# Shaping an antibody against a winged helix-turn-helix regulator

The target is a winged helix-turn-helix transcriptional regulator from Natronomonas, possibly just one domain of it.

Target sequence: MIDRLARQLRKEERDLLVLEAVLSHHPIGISRIAEVTGIDEHKTRYSLRMLEDDGLVDPTPNGAVPVDGVAGRVDEINAGLDALCERVDDLKRYGST

Starting antibody Fv: VH: QVQLVQSGAEVKKPGSSVKVSCKASGGTLDDVIISWVRQAPGQGLEWMGWIYPTYSDTNYAQKFQGRVIITADESSNTAYMELNSLKSEDTAVYYCAKIQDTYQEVGGKILTVTELIWGQGTMVTVSS VL: DIVLTQTPLSLPVSLGDQASISCRSSQSLLLGSDTIYLHWYLQKPGQSPKLLIYKVSNRLSGVPDRFSGSGSGTDFTLKISRVEAEDLGVYFCSQLDYTNRYTFGAGTKLELK

The two are predicted to dock like this:
Amino acid sequence: MIDRLARQLRKEERDLLVLEAVLSHHPIGISRIAEVTGIDEHKTRYSLRMLEDDGLVDPTPNGAVPVDGVAGRVDEINAGLDALCERVDDLKRYGST
Amino acid sequence: QVQLVQSGAEVKKPGSSVKVSCKASGGTLDDVIISWVRQAPGQGLEWMGWIYPTYSDTNYAQKFQGRVIITADESSNTAYMELNSLKSEDTAVYYCAKIQDTYQEVGGKILTVTELIWGQGTMVTVSS
Amino acid sequence: DIVLTQTPLSLPVSLGDQASISCRSSQSLLLGSDTIYLHWYLQKPGQSPKLLIYKVSNRLSGVPDRFSGSGSGTDFTLKISRVEAEDLGVYFCSQLDYTNRYTFGAGTKLELK
Repeated sequence: MIDRLARQLRKEERDLLVLEAVLSHHPIGISRIAEVTGIDEHKTRYSLRMLEDDGLVDPTPNGAVPVDGVAGRVDEINAGLDALCERVDDLKRYGST
Repeated sequence: QVQLVQSGAEVKKPGSSVKVSCKASGGTLDDVIISWVRQAPGQGLEWMGWIYPTYSDTNYAQKFQGRVIITADESSNTAYMELNSLKSEDTAVYYCAKIQDTYQEVGGKILTVTELIWGQGTMVTVSS
Repeated sequence: DIVLTQTPLSLPVSLGDQASISCRSSQSLLLGSDTIYLHWYLQKPGQSPKLLIYKVSNRLSGVPDRFSGSGSGTDFTLKISRVEAEDLGVYFCSQLDYTNRYTFGAGTKLELK
């Protein structure tokens, strides 16, 4: 159970690292994202596709760029992460009888 | 590093299906993209699709959409390609291949090499 | 889907000849990328393809310097300055797009006259 949760967290972390590179350096291509993040190029391609599907980035001939209004989307992501942290803290109480 | 070992040759009748296996040895399918590529005798290479087992995600070439099913079992480190409604023109060697990034120093710079690490191939013959 | 068109399909040579193989893409290979993932492979009978040139012009370690790749836009070329017997076989160009999909050219058979 915990291993599956940790695995899912690692997947989301990779997508967020790629998103951060796009936010900081746009327009930015796959090889440059891989360089700044340390993520393999083929995995960077996969993360960019996931971010595009989520409506956070757009591909262009000059590289990936954030969508208009991405700041509000980042706020939503951070709020979601805060909520998850609270839920995880609640789980730590389950061994108390 | 990782070696990809495929199942043995198969002879099939038209209209039937074939399922070729591809087992990772010396590594895992964790966080690995596996592609399937075929080559008819004396012909070129055709990319069929990939699977990313970690994400339960697949991508198929348009030519094979609807006839090919690519799956994986991470517990056995094995990927599978099933091709349905076989015809004589499906006679080919079927390869699985892992997408891998490696590094090479060129003129004082480190460049990323994206390449396929190939299995040995599986001959599938479709004949009446 | 992207289409790669190789010419010629057969290239008869004598040892020591210069050889040139063309690969043309049906569309630009740059979308979503700062690099063109156009590669060249050599396949000998009974073997899987072996990478020679990656990202248009970079020789893989151990590939002789008589091999060179070039190109831009949609037109790409592999050249062999002096063909040796070990160079005979079928050459493929390939591309890898931003969704990790591969496309291969039909191949060019380099063979003795």

The heavy chain meets the target's helices at Arg7, Lys11, Arg14, His42, Lys43 and Tyr46. The light chain reaches target Ser31, Arg45 and Thr60, and both chains touch Glu41. Numbering runs sequentially along each chain, with no antibody scheme. All structures and binding effects here are predictions, not experimental findings.

## Step 1: histidine in place of light-chain Asp34

This CDR-L1 aspartate lies against target Gly29 and hydrogen-bonds to Ser31 and the backbone of Ser31 and Arg32. Can histidine do the same job?

Result: The calculation disfavors it, and the starting design stays. His34 makes no stable target contact. A small carboxylate probably suits these backbone groups better than a ring does.

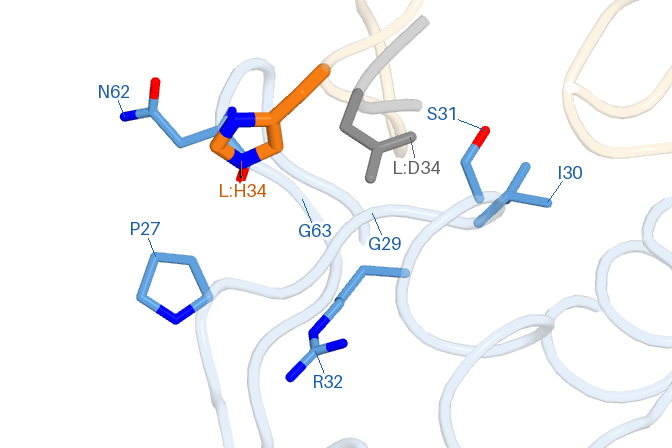
Histidine in place of light-chain Asp34 near target Gly29, Ser31 and Arg32, with the old side chain gray, the new one orange and the target blue. In every panel, a dashed line is a polar contact in that particular model; the discussion ignores those that don't recur across predictions.

## Step 2: threonine in place of heavy-chain Ile99, asparagine of heavy-chain Asp101, glutamine of light-chain Asn100

All three touch target His42. Asp101 also bonds to the backbone of target Glu41 and His42, despite acidic neighbors, and Asn100 bonds to Arg45 and the His42 backbone. How do these modest changes fare?

Result: The set is disfavored by the calculation. Thr99 and Asn101 still contact target His42, and Gln100 rests on Arg45 and Tyr46, but the backbone bonds vanish. That loss may outweigh any relief of charge repulsion.

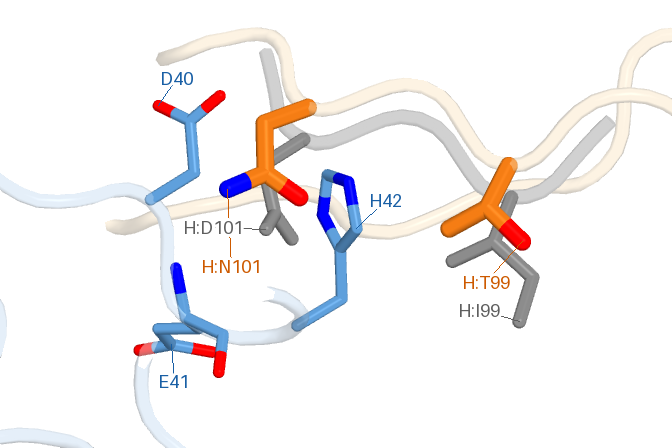
Asparagine in place of heavy-chain Asp101 and threonine in place of Ile99, beside target Asp40, Glu41 and His42.

## Step 3: asparagine in place of heavy-chain Ile33, tyrosines of heavy-chain Asp57 and Thr112

Ile33 rests on target His42 and Thr112 on Glu41, while Asp57 engages Tyr46 and Arg49. What follows from adding two rings and an amide?

Result: The calculation strongly disfavors the combination. No reliable complex emerges, so contacts cannot show which replacement is responsible.

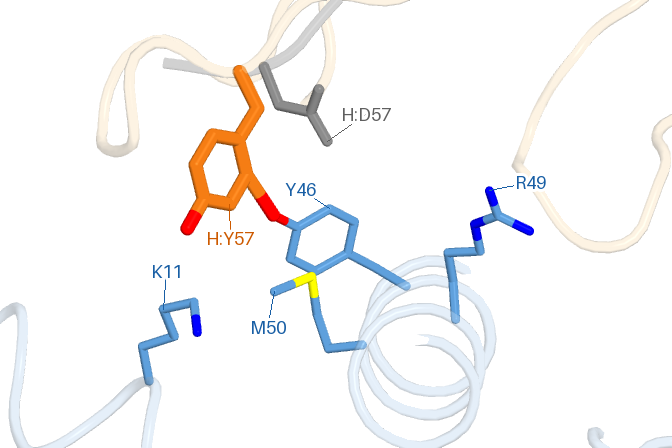
Tyrosine in place of heavy-chain Asp57, near target Tyr46 and Arg49.

## Step 4: glutamate in place of light-chain Asp97

In CDR-L3, Asp97 only grazes target Arg45. Does a longer acid help?

Result: It is disfavored by the calculation. Glu97 remains just as peripheral, and light-chain Tyr98 gains contact with target Leu48. These contacts do not explain the decline.

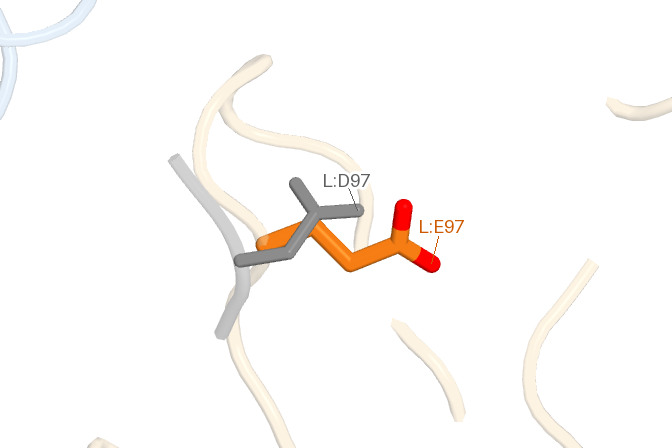
Glutamate in place of light-chain Asp97, with no target residue near enough to draw.

## Step 5: tyrosine in place of heavy-chain Asp31, proline of heavy-chain Ile33, leucine of light-chain Tyr37

Asp31 forms salt bridges with target Arg14 and Lys43, Ile33 touches His42, and Tyr37 bonds to Glu41 and leans on Arg45. Can less polar residues serve here?

Result: The trio is heavily disfavored, and the model cannot place the antibody with confidence. Lost polar pairings or a loop distorted by proline could each contribute.

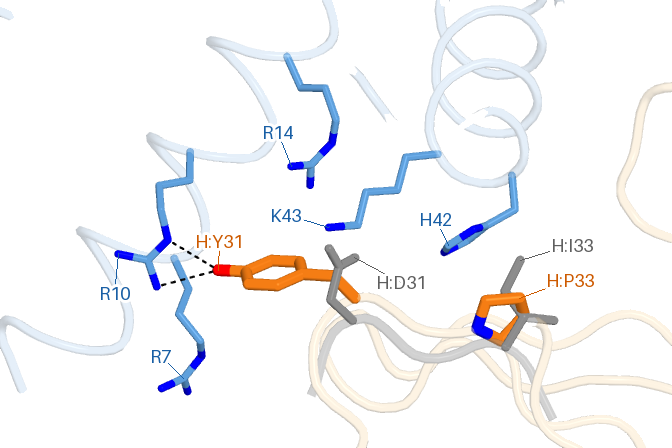
Tyrosine in place of heavy-chain Asp31 and proline in place of Ile33, near target Arg14, His42 and Lys43.

## Step 6: serine in place of heavy-chain Asp31, phenylalanine of heavy-chain Trp50, serine of light-chain Thr35

Asp31 pairs with target Arg14 and Lys43, Trp50 lies against Tyr46, and Thr35 bonds to Ser31. What happens when all three shrink?

Result: The calculation disfavors this by a wide margin. Light-chain Ser35 keeps its bond, but heavy-chain Ser31 makes only a backbone bond with target Lys43, and Phe50 scarcely reaches Tyr46. The lost salt bridges and aromatic contact are plausible causes.

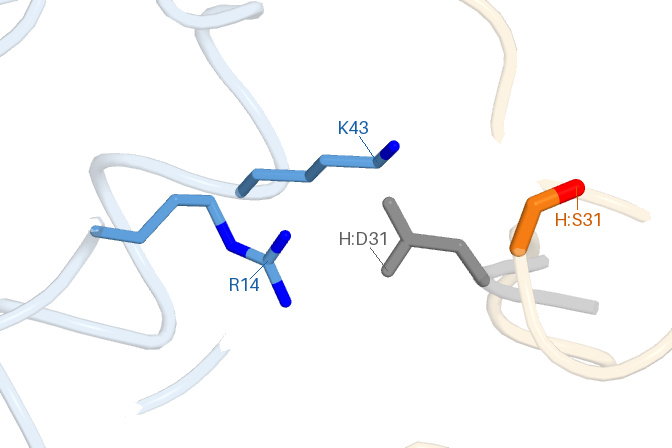
Serine in place of heavy-chain Asp31, beside target Arg14 and Lys43.

## Step 7: glutamate in place of heavy-chain Thr54, aspartate of light-chain Tyr37, proline of light-chain Arg101

Thr54 bonds to target Arg7 and Lys11, Tyr37 contacts Glu41 and Arg45, and Arg101 has no lasting target contact. Do more acids suit this arginine-rich surface?

Result: Together the replacements are strongly disfavored. Glu54 pairs with target Arg10 and Asp37 with Arg45, but the old hydrogen bonds go and Asp37 sits near acidic Glu41. The new salt bridges apparently fail to compensate, and Pro101, still away from the target, may alter its loop.

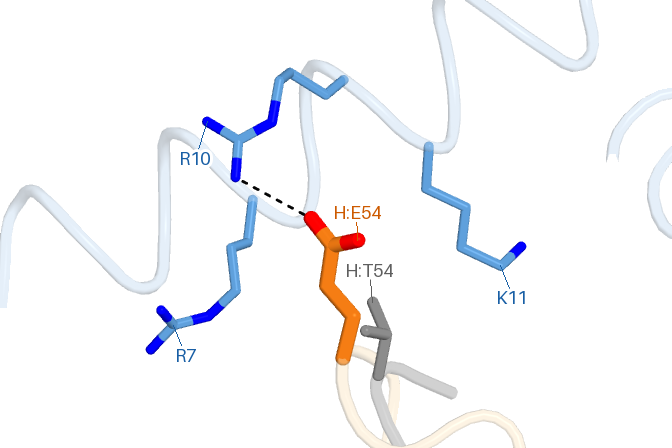
Glutamate in place of heavy-chain Thr54, near target Arg7, Arg10 and Lys11.

## Step 8: leucine in place of heavy-chain Ile99, asparagine of heavy-chain Thr114, glutamate of light-chain Thr35

Ile99 touches target His42, Thr114 brushes Glu41 and Arg45, and Thr35 bonds to Ser31. What comes of reshaping all three?

Result: The set is favored by the calculation, and all three replacements carry forward. Leu99 keeps its contact, Asn114 gains a hydrogen bond to target Glu41, and Glu35 both bonds to and presses against Ser31, though it nears Glu41. Added reach may help, but no single replacement can be credited.

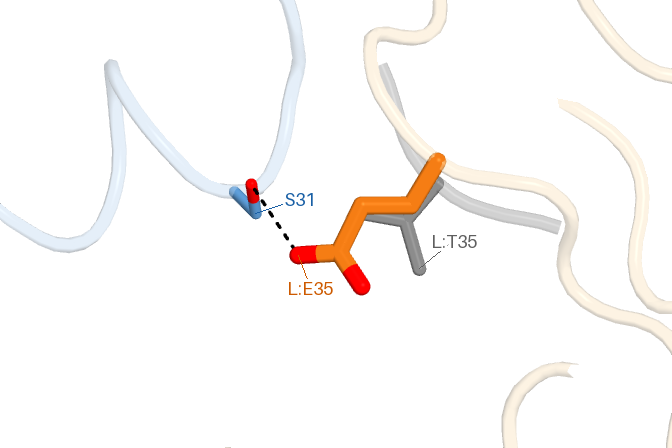
Glutamate in place of light-chain Thr35, beside target Ser31.

## Step 9: methionine in place of heavy-chain Tyr52

This CDR-H2 tyrosine bonds to target Arg14 and lies against Tyr46. Is its ring needed?

Result: The calculation is about indifferent, so Tyr52 stays. Met52 keeps the contact with target Tyr46 but loses the bond, while heavy-chain Asp30 gains a salt bridge to target Arg10. The hydroxyl seems dispensable.

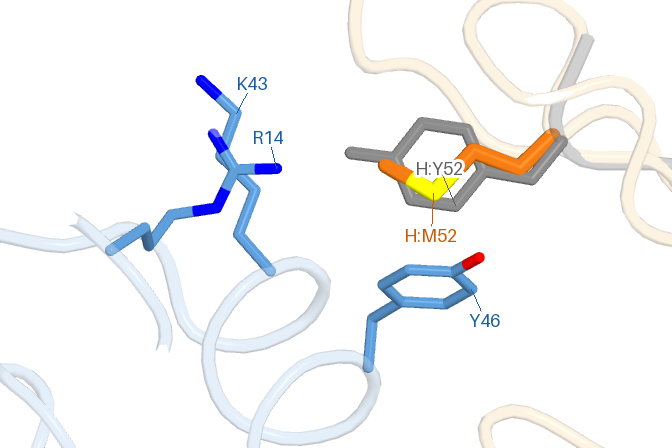
Methionine in place of heavy-chain Tyr52, near target Arg14, Lys43 and Tyr46.

## Step 10: methionine in place of light-chain Gly32

Gly32 in CDR-L1 makes a backbone-to-backbone hydrogen bond with target Thr60. Is there room for a side chain?

Result: The calculation favors methionine, which joins the best design so far. Met32 preserves the bond and settles against target Leu48, Pro59 and Ala64, where a helix meets the strands. Covering this nonpolar patch with a flexible, hydrophobic side chain likely explains the gain.

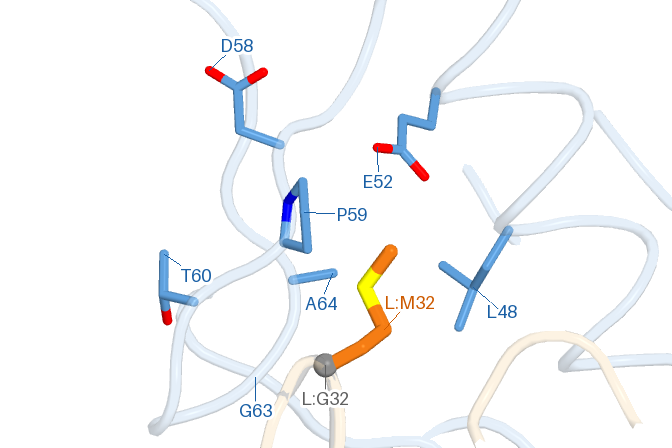
Methionine in place of light-chain Gly32, among target Leu48, Pro59, Thr60 and Ala64.

## Step 11: isoleucines in place of heavy-chain Asp101 and Asn114, aspartate of light-chain Ser33

Asp101 bonds to target His42 and the adjoining backbone, Asn114 bonds to Glu41, and Ser33 skims the loops around Gly29 and Pro61. Can CDR-H3 trade polar contacts for hydrophobic ones?

Result: This combination is sharply disfavored, with no dependable binding geometry. Isoleucine side chains cannot hydrogen-bond, a possible cause, though Asp33 may contribute too.

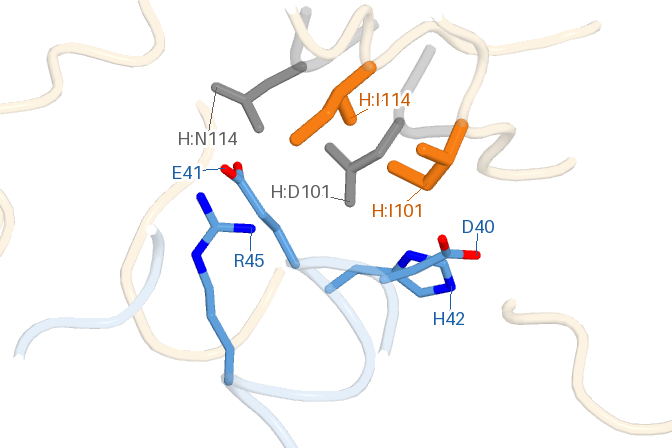
Isoleucines in place of heavy-chain Asp101 and Asn114, near target Asp40, Glu41, His42 and Arg45.

## Step 12: phenylalanine in place of heavy-chain Asp57

Asp57 in CDR-H2 touches and hydrogen-bonds to target Tyr46 and forms a salt bridge with Arg49. Would ring against ring do better?

Result: Phenylalanine is disfavored by the calculation. It touches target Tyr46 but makes neither polar interaction, and heavy-chain Ile33 and Thr54 lose contacts. Its bulk or its lack of a polar group may be responsible.

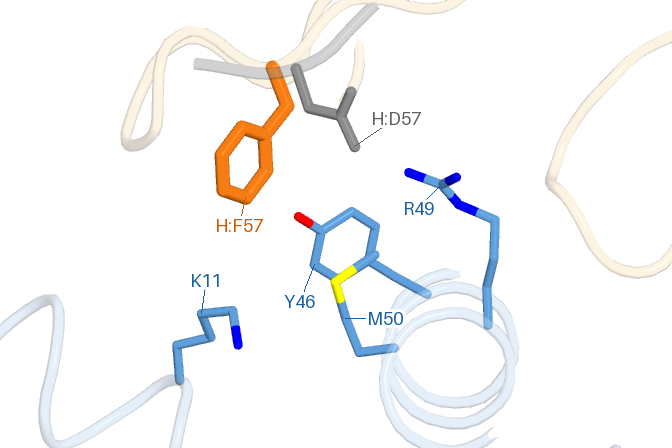
Phenylalanine in place of heavy-chain Asp57, near target Tyr46 and Arg49.

## Step 13: arginine in place of heavy-chain Tyr55

Tyr55 rests on target Lys11 and Tyr46 and now also bonds to Arg14. How does a positive charge fare here?

Result: The calculation shows no clear preference, and Tyr55 remains. Arg55 keeps both packing contacts and pairs with target Asp15, but it approaches Arg14, and the heavy chain loses its bonds to Arg7. Gains and losses seem to cancel.

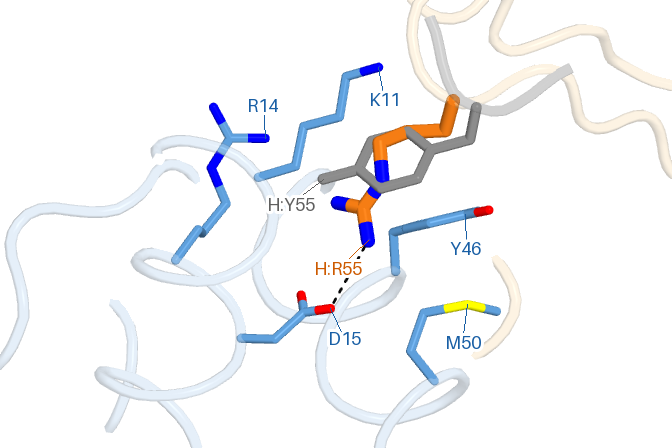
Arginine in place of heavy-chain Tyr55, near target Lys11, Arg14, Asp15 and Tyr46.

## Step 14: valine in place of heavy-chain Tyr103

Tyr103 in CDR-H3 hydrogen-bonds to target Asp40. How much does that bond matter?

Result: Valine is neither favored nor disfavored, and is not kept. It has no persistent target contact, which suggests the bond contributes little.

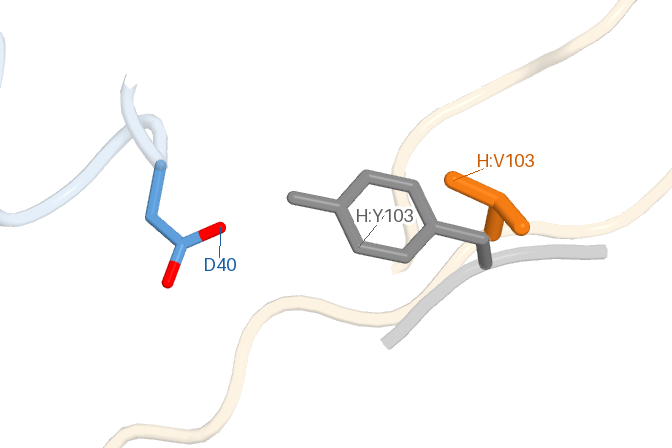
Valine in place of heavy-chain Tyr103, near target Asp40.

## Step 15: tryptophan in place of heavy-chain Tyr52, lysine of heavy-chain Tyr103, phenylalanine of light-chain Leu31

Tyr52 contacts target Arg14 and Tyr46, Tyr103 bonds to Asp40, and Leu31 lies on Pro59 and Thr60. What do larger rings and a lysine bring?

Result: The calculation disfavors the set. Trp52 spreads over target His42, Lys43 and Tyr46, and Phe31 adds Pro61, but Lys103 finds no steady partner. Hydrogen bonds to target Arg7, Ile30 and Glu52 disappear elsewhere, so the extra bulk may shift the fit.

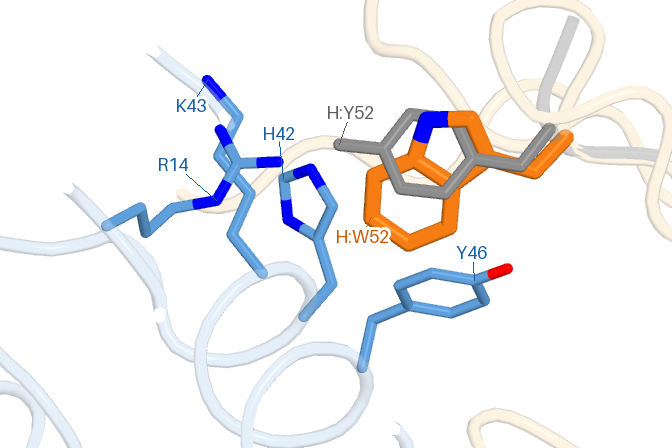
Tryptophan in place of heavy-chain Tyr52, near target Arg14, His42, Lys43 and Tyr46.

## Step 16: threonine in place of heavy-chain Asp57

Asp57 still engages target Tyr46 and Arg49. Can a small, neutral side chain stand in?

Result: The calculation rates the two about equally, and Asp57 stays. Thr57 keeps the hydrogen bond to target Tyr46 without the salt bridge. Set beside phenylalanine, this suggests that small size or hydrogen bonding matters more than charge.

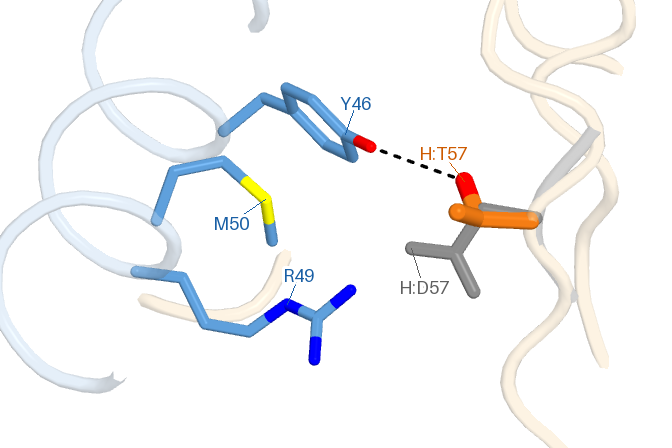
Threonine in place of heavy-chain Asp57, near target Tyr46 and Arg49.

## What this target wants from a binder

The best design overall comes from step 10, with heavy-chain Leu99 and Asn114 and light-chain Met32 and Glu35. The calculation strongly favors it over the start and models its interface confidently.

Final design: VH: QVQLVQSGAEVKKPGSSVKVSCKASGGTLDDVIISWVRQAPGQGLEWMGWIYPTYSDTNYAQKFQGRVIITADESSNTAYMELNSLKSEDTAVYYCAKLQDTYQEVGGKILTVNELIWGQGTMVTVSS VL: DIVLTQTPLSLPVSLGDQASISCRSSQSLLLMSDEIYLHWYLQKPGQSPKLLIYKVSNRLSGVPDRFSGSGSGTDFTLKISRVEAEDLGVYFCSQLDYTNRYTFGAGTKLELK

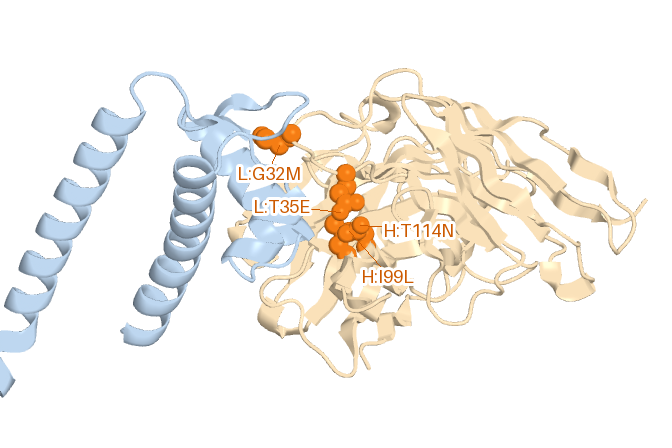
The whole final complex, with the target pale blue, the antibody pale orange and the changed side chains as orange spheres.

The predictions favor a flexible hydrophobic side chain at light-chain 32, covering target Leu48, Pro59 and Ala64. They also favor aspartate at light-chain 34, against the backbone around target Ser31, and a small polar residue at heavy-chain 57, bonding to target Tyr46.

Evidence from grouped replacements is less specific. It supports heavy-chain Asp31 facing target Arg14 and Lys43, heavy-chain Trp50 on target Tyr46, and hydrogen bonds around target Glu41 and His42 from heavy-chain Asp101 and Asn114 and light-chain Tyr37 and Asn100. Heavy-chain Leu99 and light-chain Glu35 belong to a favored set. Heavy-chain 52, 55 and 103 each tolerate a substitute without predicted gain.

The predictions argue against putting rings at light-chain 34 or heavy-chain 57, lengthening light-chain Asp97, stripping backbone hydrogen bonds, or adding salt bridges at the expense of established polar contacts.